# Tuning a helical minibinder against ribosome-binding factor A

The surface this binder covers on ribosome-binding factor A, from an Actinomycetota bacterium, takes in the strands and loops of a small sheet, plus a helix near the C-terminus that carries both leucines and charged side chains. The binder is a 73-residue helical miniprotein.

Target sequence: MADVARARRLAERIKVLIAESLDRVIKNPDLGMVTITDVRVTPDLAHATVFYTVYGSTDEVNTTIEIMARNTGRIRGEVGRHLQIRVTPTLEFVIDEVPATAASLAALLAEAKARDAEVARLAAEAKYAGEENPYREPKTDDEE

Starting binder: SREERRIRRRLNRRYPPIIAVMAYLPRAAERGEATEEYERALEKVVEEAGDEDLERFFRKFRREIEEIRKRQQ

Here is the predicted structure of the unmutated complex.
């Protein structure tokens, strides 16, 4: 639907705006290294959930969570100044416990493993043939 | 330092998925989750990026995870 498409475009604009402005908008030296990982906007464009991670010790993370919460209104104001819409969505900042980027890294890991296996096979073929297992075993899990 | 903050900001803007995973993995390690496969994948991605600042940041990250694992023993 068109509302879904507009919500996704708005979410991407908000993501970029927040990522570029946090250090300027929040003038607290205790703010940690915040990375915006995803933004989701409701189809009515009224509410945005901003997922983020914080690099640091547990104490640094907890301090940053408090700082983000205290400054939500200030961040929303900055976002509103750069959007050309009637009403700026509300913002809720949520720590990203299992970021989608970890799933993307799993895909990168799978690709790297496949590349490593190919390199090892080619090296074994160059050195001498027939020493590696010529037969790949099927999976042994119980799923259908 | 101010130079370190500038570098961190540049890395955060250029490599957000990498930084996000590096933020996540120490927390996973503290919970006792296995992180070694993700660490190896990160190393390959960092090497492919070819960014000296990212490599230095990654080495610091690896030391931090190693310290966490020592506390878990």
């Amino acid at each position: 639907m068109a509302d879904v498409a507009r919500a996704r475009r708005l979410a991407e604009r908000i993501k970029v705006l927040i990522a570029e402005s946090l250090d300027r908008v929040i003038k607290n030296p205790d703010l940690g290294m915040v990375t915006i990982t995803d933004v989701r906007v409701t189809p009515d464009l009224a509410h945005a959930t901003v997922f983020y991670t914080v690099y640091g010790s547990t104490d640094e993370v907890n301090t940053t969570i408090e700082i983000m919460a205290r400054n939500t209104g200030r961040i929303r104001g900055e976002v509103g100044r750069h959007l050309q819409i009637r009403v700026t969505p509300t913002l809720e900042f949520v720590i990203d416990e299992v970021p989608a980027t970890a799933a993307s890294l799993a895909a990168l890991l799978a690709e790297a493993k496949a590349r490593d296996a190919e390199v090892a096979r080619l090296a074994a073929e160059a050195k001498y043939a027939g020493e590696e297992n010529p037969y790949r075993e099927p999976k042994t899990d119980d799923e259908e | 330092s101010r130079e370190e903050r500038r570098i961190r900001r540049r890395l955060n803007r250029r490599y957000p998925p990498i930084i996000a995973v590096m933020a996540y993995l120490p927390r996973a390690a503290e919970r006792g989750e296995a992180t070694e496969e993700y660490e190896r994948a990160l190393e390959k991605v960092v090497e492919e990026a070819g960014d000296e600042d990212l490599e230095r940041f990654f080495r610091k990250f690896r030391r931090e995870i190693e310290e966490i694992r020592k506390r878990q023993q």

Nothing here is measured: the structures are computer predictions, and each effect comes from comparing the modelled interfaces. Every step makes a mutation in the parent sequence, meaning the best binder so far.

## 1. Position 41, leucine

Leucine in place of Ala41 leaves predicted affinity about the same. Either side chain rests against the target's Leu109, while the mutant loses contacts elsewhere, with the target's Thr35 and Leu108. The extra bulk on helix 3 finds no new partner, and alanine stays.

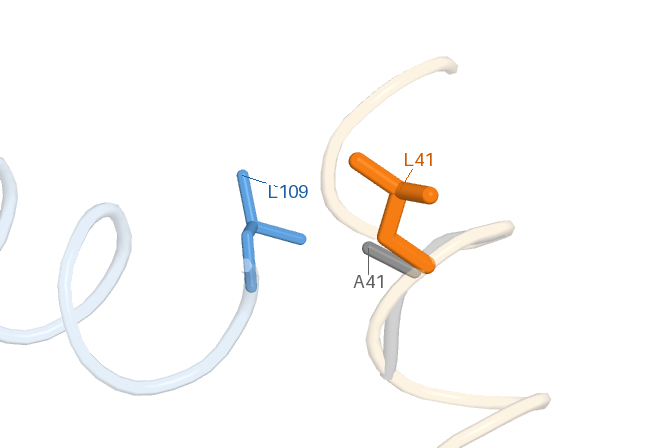
Leucine in place of Ala41 beside the target's Leu109, with the old side chain gray, the new one orange and target residues blue. Dashes in these pictures mark polar contacts in a single prediction; a bond that most other predictions lack is treated as absent in the text.

## 2. Position 22, serine

Serine in place of Met22 is predicted to diminish binding. The methionine, on helix 2, only grazes the target's Tyr55, and the mutant cannot be placed with confidence. So light a contact hardly explains the loss; perhaps methionine also supports the binder's own fold.

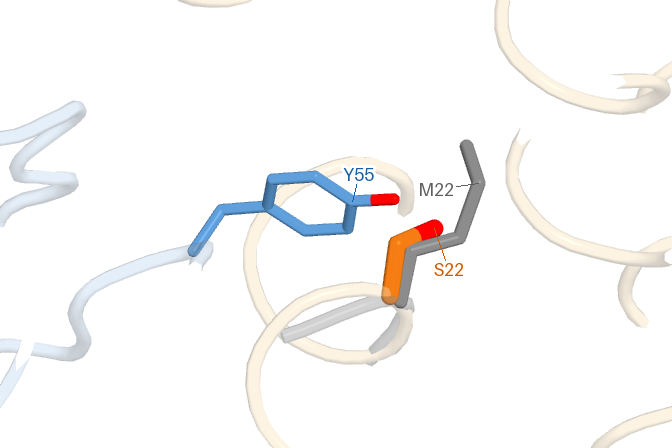
Serine in place of Met22, overlaid on the parent's pose near the target's Tyr55.

## 3. Position 24, isoleucine

With isoleucine in place of Tyr24, predicted affinity increases. The tyrosine has no lasting partner on the target, whereas isoleucine settles against the target's Thr53. The binder shifts, bringing its Pro17 onto the target's Leu108 and giving up a Thr35 contact and salt bridges to the target's Lys113 and Asp116. A compact aliphatic group probably lets helix 2 sit better. This mutant becomes the parent sequence.

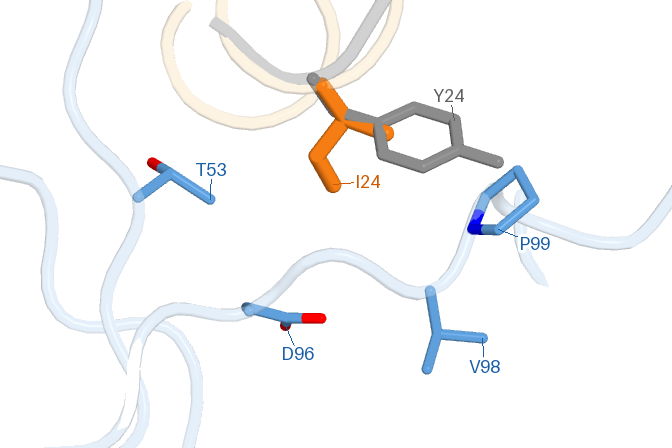
Isoleucine in place of Tyr24, with the target's Thr53, Asp96, Val98 and Pro99.

## 4. Position 16, leucine

Leucine in place of Pro16 is predicted to diminish binding sharply. Proline just brushes the target's Thr35 and Arg115, and with leucine no reliable pose emerges. The rigid ring may shape the start of helix 2, which would matter more than those faint contacts.

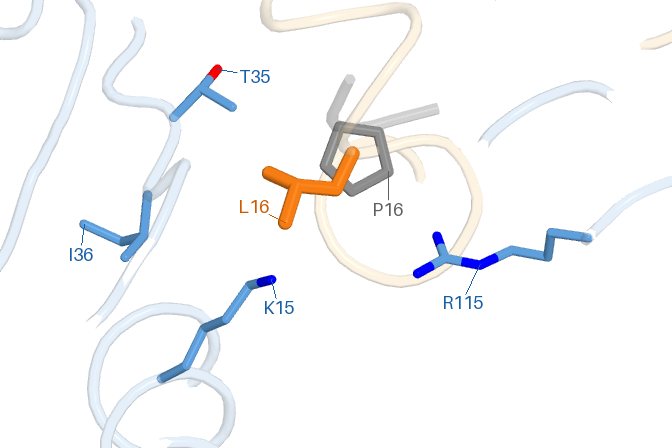
Leucine in place of Pro16, with the target's Lys15, Thr35, Ile36 and Arg115.

## 5. Position 8, tyrosine

Predicted affinity decreases steeply with tyrosine in place of Arg8. The arginine, on helix 1, lies against the target's Met33, and the mutant has no trustworthy pose. Arginine's flexible stem can mould itself to a methionine in a way a stiff ring perhaps cannot.

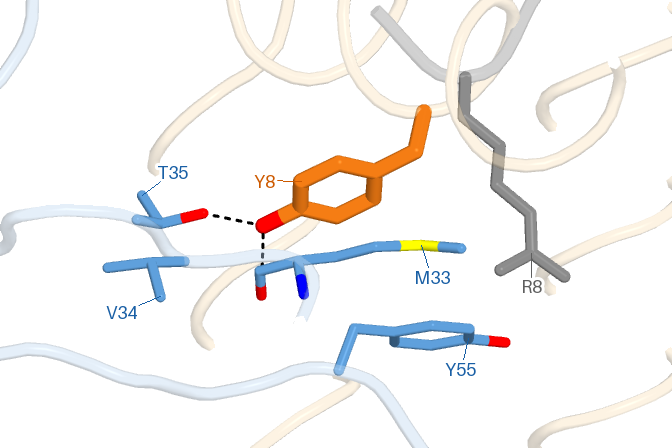
Tyrosine in place of Arg8, with the target's Met33, Val34, Thr35 and Tyr55.

## 6. Position 33, serine

Serine in place of the binder's Glu33 is predicted to diminish binding. Neither residue keeps a steady hold on the target from this loop, so the contacts offer no explanation.

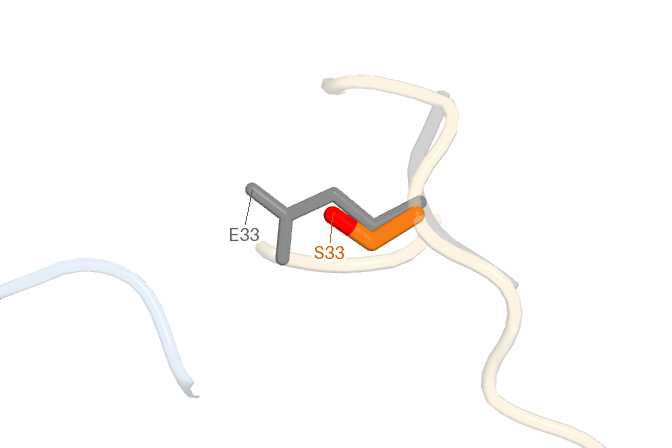
Serine in place of Glu33, with no target residue near enough to draw.

## 7. Position 26, tyrosine

Tyrosine in place of Pro26 is predicted to boost binding greatly. Proline makes no consistent contact, but the tyrosine lies along the target's Tyr55, Gly56 and Ser57. Glycine leaves the backbone exposed, offering a likely resting place for a flat ring, and removing a proline may also steady helix 2.

Elsewhere, the binder's Ile24 moves from the target's Thr53 to Val98 and Ala100. The binder's Arg14 gains a salt bridge to the target's Asp116, and its Pro17 leaves the target's Leu108. The parent sequence now carries both Ile24 and Tyr26.

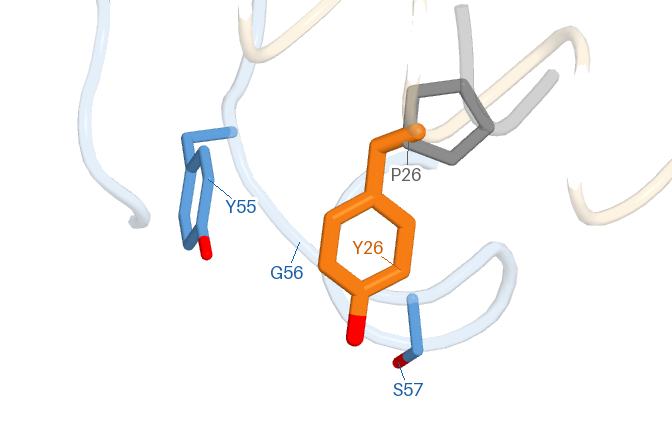
Tyrosine in place of Pro26, with the target's Tyr55, Gly56 and Ser57.

## 8. Position 61, valine

With valine in place of Phe61, predicted affinity decreases. Both reach the target's Tyr55 from helix 4, but the binder's Met22 loses its contact with that ring. A smaller side chain seems to loosen the packing around the target's tyrosine.

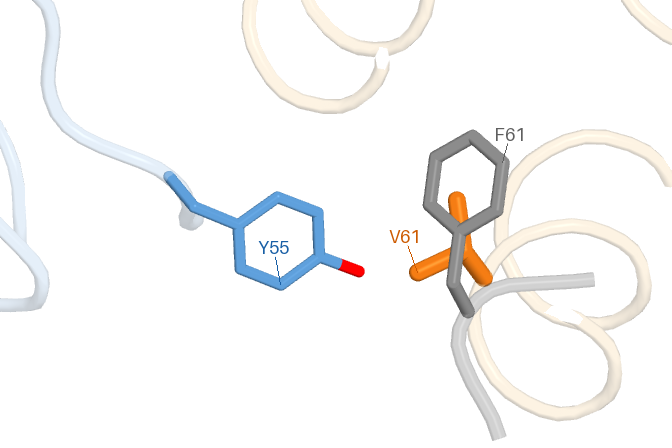
Valine in place of Phe61, next to the target's Tyr55.

## 9. Position 26, phenylalanine

Phenylalanine in place of Tyr26 is predicted to diminish binding. The ring still covers the target's Tyr55 and Gly56 but no longer reaches Ser57, and new contacts with the target's Pro29 and Leu108 do not compensate. Only the hydroxyl is removed, suggesting that its reach or polarity suits this loop. Tyrosine stays.

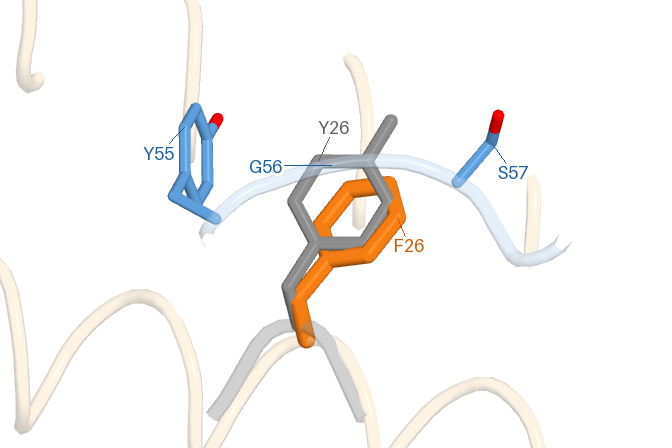
Phenylalanine in place of Tyr26, with the target's Tyr55, Gly56 and Ser57.

## 10. Position 41, isoleucine

Isoleucine in place of Ala41 has little effect on predicted affinity. In this parent, alanine only skims the target's Leu109, and isoleucine does likewise. As with leucine, a larger hydrophobic group buys nothing, so alanine remains.

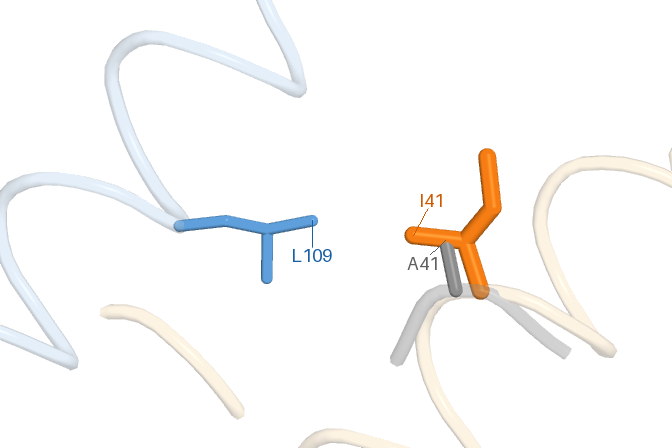
Isoleucine in place of Ala41, near the target's Leu109.

## 11. Position 23, tryptophan

Tryptophan in place of Ala23 is predicted to diminish binding severely. Alanine sits against the target's Tyr55, while the mutant yields no dependable pose. The likely reason is space: where a methyl group already meets the target, an indole could push helix 2 away.

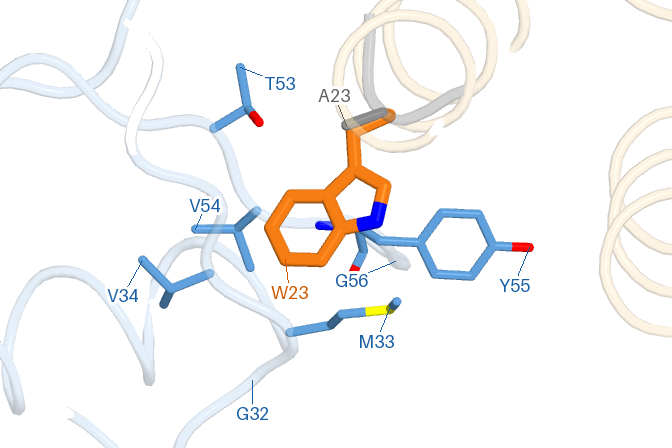
Tryptophan in place of Ala23, overlaid on the parent's pose with the target's Gly32 to Val34 and Thr53 to Gly56.

## 12. Position 12, leucine

Predicted affinity holds roughly level with leucine in place of Asn12. From helix 1, asparagine touches the target's Met33 and hydrogen-bonds to Thr35 and the Val34 backbone. Leucine cannot make those bonds, but packs against Met33 and Val34, while other binder residues pick up the target's Thr35, Leu108 and Val119. Added packing apparently offsets the lost bonds. The parent keeps asparagine.

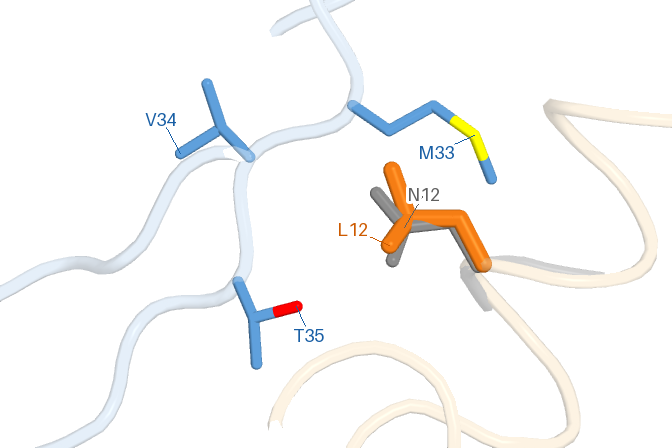
Leucine in place of Asn12, with the target's Met33, Val34 and Thr35.

## 13. Position 17, isoleucine

Isoleucine in place of Pro17 is predicted to diminish binding. Proline nestles against Glu111, Ala112 and Arg115 on the target's helix. Isoleucine drops Glu111 and adds a backbone hydrogen bond to the target's Asp116.

The binder also gains packing on the target's Asp116 and Leu109, but its Arg14 salt bridge breaks, and its Pro16 and Val21 lose contacts. Proline probably holds the start of helix 2 in a better position.

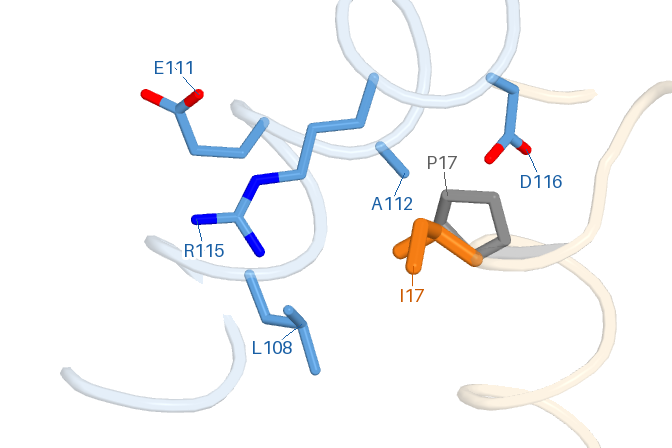
Isoleucine in place of Pro17, with the target's Leu108, Glu111, Ala112, Arg115 and Asp116.

## 14. Position 21, glutamine

Glutamine in place of Val21 barely moves predicted affinity. Valine meets the target's Leu105, Leu108 and Leu109. Glutamine keeps Leu105 and turns toward the target's Pro99 and Ala100, hydrogen-bonding to the Ala100 backbone. The pose shifts, and the binder's prolines trade some contacts. This looks like an equivalent arrangement, and valine stays.

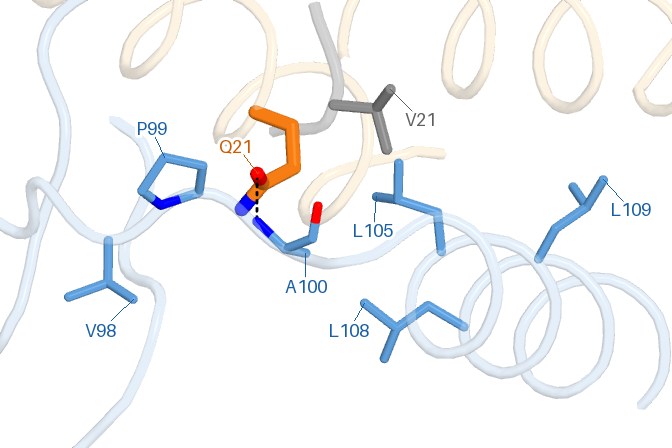
Glutamine in place of Val21, with the target's Val98 to Ala100, Leu105, Leu108 and Leu109.

## 15. Position 21, phenylalanine

With phenylalanine in place of Val21, predicted binding is essentially unchanged. The ring meets the same target leucines as valine, while the binder's Ile24 loses touch with the target's Leu105. The patch evidently has room for bulk without rewarding it, so the parent is kept.

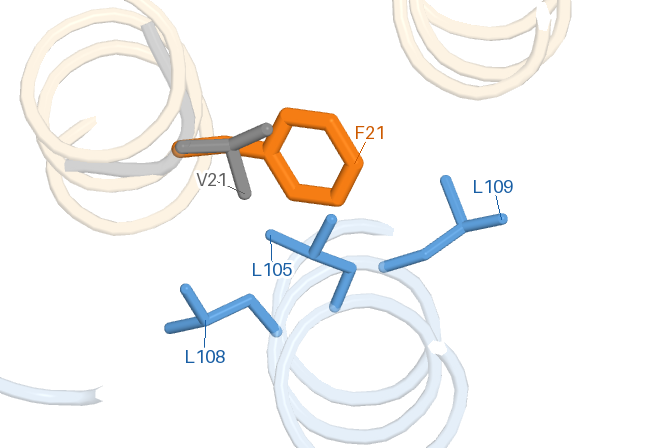
Phenylalanine in place of Val21, with the target's Leu105, Leu108 and Leu109.

## 16. Position 64, isoleucine

Isoleucine in place of Glu64 leaves predicted affinity much as it is. Glutamate hydrogen-bonds to the target's Tyr55 from helix 4, whereas isoleucine scarcely reaches it. The binder's Tyr26 gains a hydrogen bond to the target's Ser57 backbone, which may even things out. Glutamate is retained.

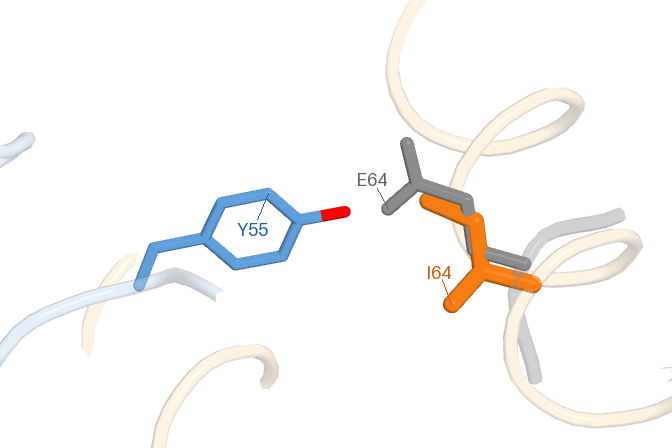
Isoleucine in place of Glu64, near the target's Tyr55.

## 17. Position 24, leucine

Leucine in place of Ile24 is predicted to bind about equally well. Isoleucine contacts the target's Val98, Ala100 and Leu105; leucine keeps Leu105 and swaps the others for Thr53, Asp96 and Pro99. Contacts along the target's helix also reshuffle. Either aliphatic shape seems to serve, and isoleucine stays.

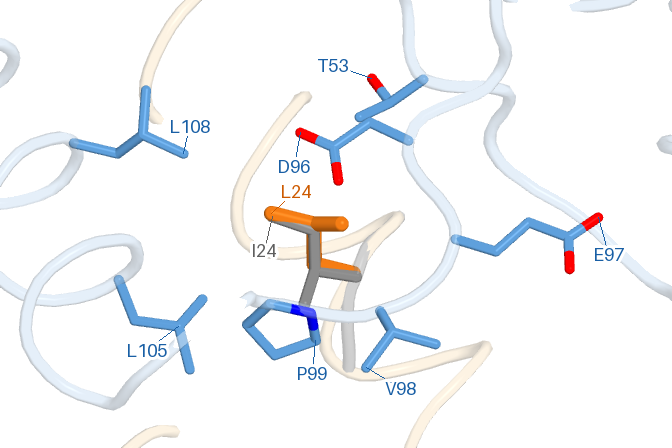
Leucine in place of Ile24, with the target's Thr53, Asp96 to Pro99, Leu105 and Leu108.

## 18. Position 61, lysine

Predicted affinity decreases dramatically with lysine in place of Phe61. Lysine still touches the target's Tyr55, but the binder gains a contact with the target's Lys113 while losing those with Asp23, Met33 and Thr101. Taken with the valine result, this suggests the site needs a large nonpolar group, possibly for the binder's core as well, where a charge would be costly.

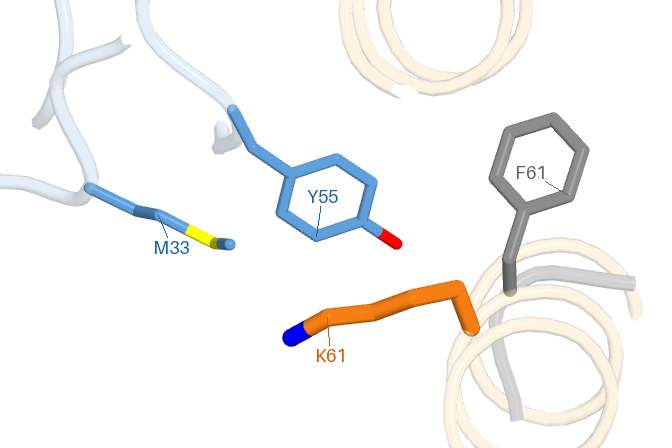
Lysine in place of Phe61, with the target's Met33 and Tyr55.

## 19. Position 38, glycine

Glycine in place of Tyr38 makes little difference to predicted affinity. From helix 3, tyrosine packs against the target's Thr101, Ala102 and Leu105 and hydrogen-bonds to the Ala102 backbone. Glycine keeps only a faint touch on Leu105. The contacts do not explain why so much can go at no apparent cost. The parent stays as it is.

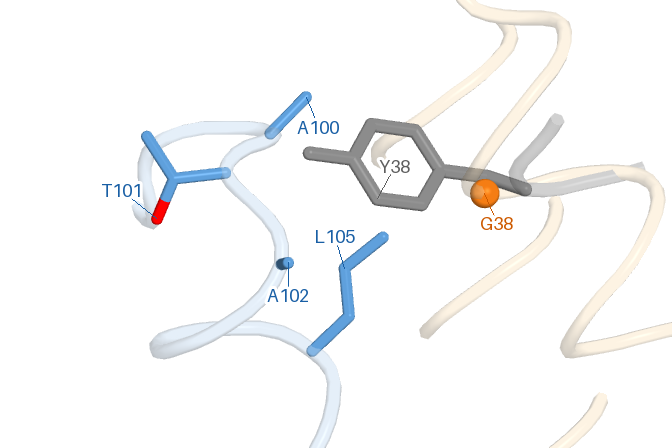
Glycine in place of Tyr38, with the target's Ala100, Thr101, Ala102 and Leu105.

## The resulting design

The best design has isoleucine in place of Tyr24 and tyrosine in place of Pro26. Its interface is modelled with confidence, and it is predicted to bind far better than the starting binder.

Final binder: SREERRIRRRLNRRYPPIIAVMAILYRAAERGEATEEYERALEKVVEEAGDEDLERFFRKFRREIEEIRKRQQ

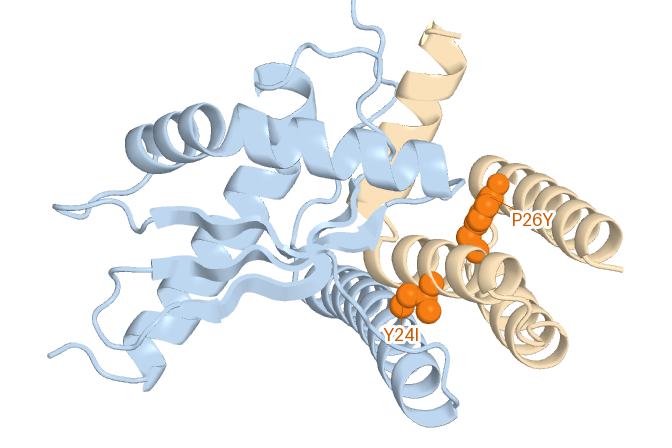
The whole final complex, with the target pale blue, the binder pale orange and the side chains that differ from the start as orange spheres.

## What this target wants

The predictions favor close packing around the target's Tyr55 and the loop that follows it. On the binder, that means tyrosine at 26, a small residue at 23, methionine at 22 and a large nonpolar ring at 61. They also favor isoleucine or leucine at 24, arginine at 8 against the target's Met33, and prolines at 16 and 17 facing the target's helix.

Binder positions 12, 21, 38, 41 and 64 tolerate the individual mutations tried, with no predicted gain. The changes to avoid are a bulky ring at 8 or 23, a small or charged residue at 61, serine at 22 or 33, loss of either proline at 16 or 17, and removal of the hydroxyl from Tyr26.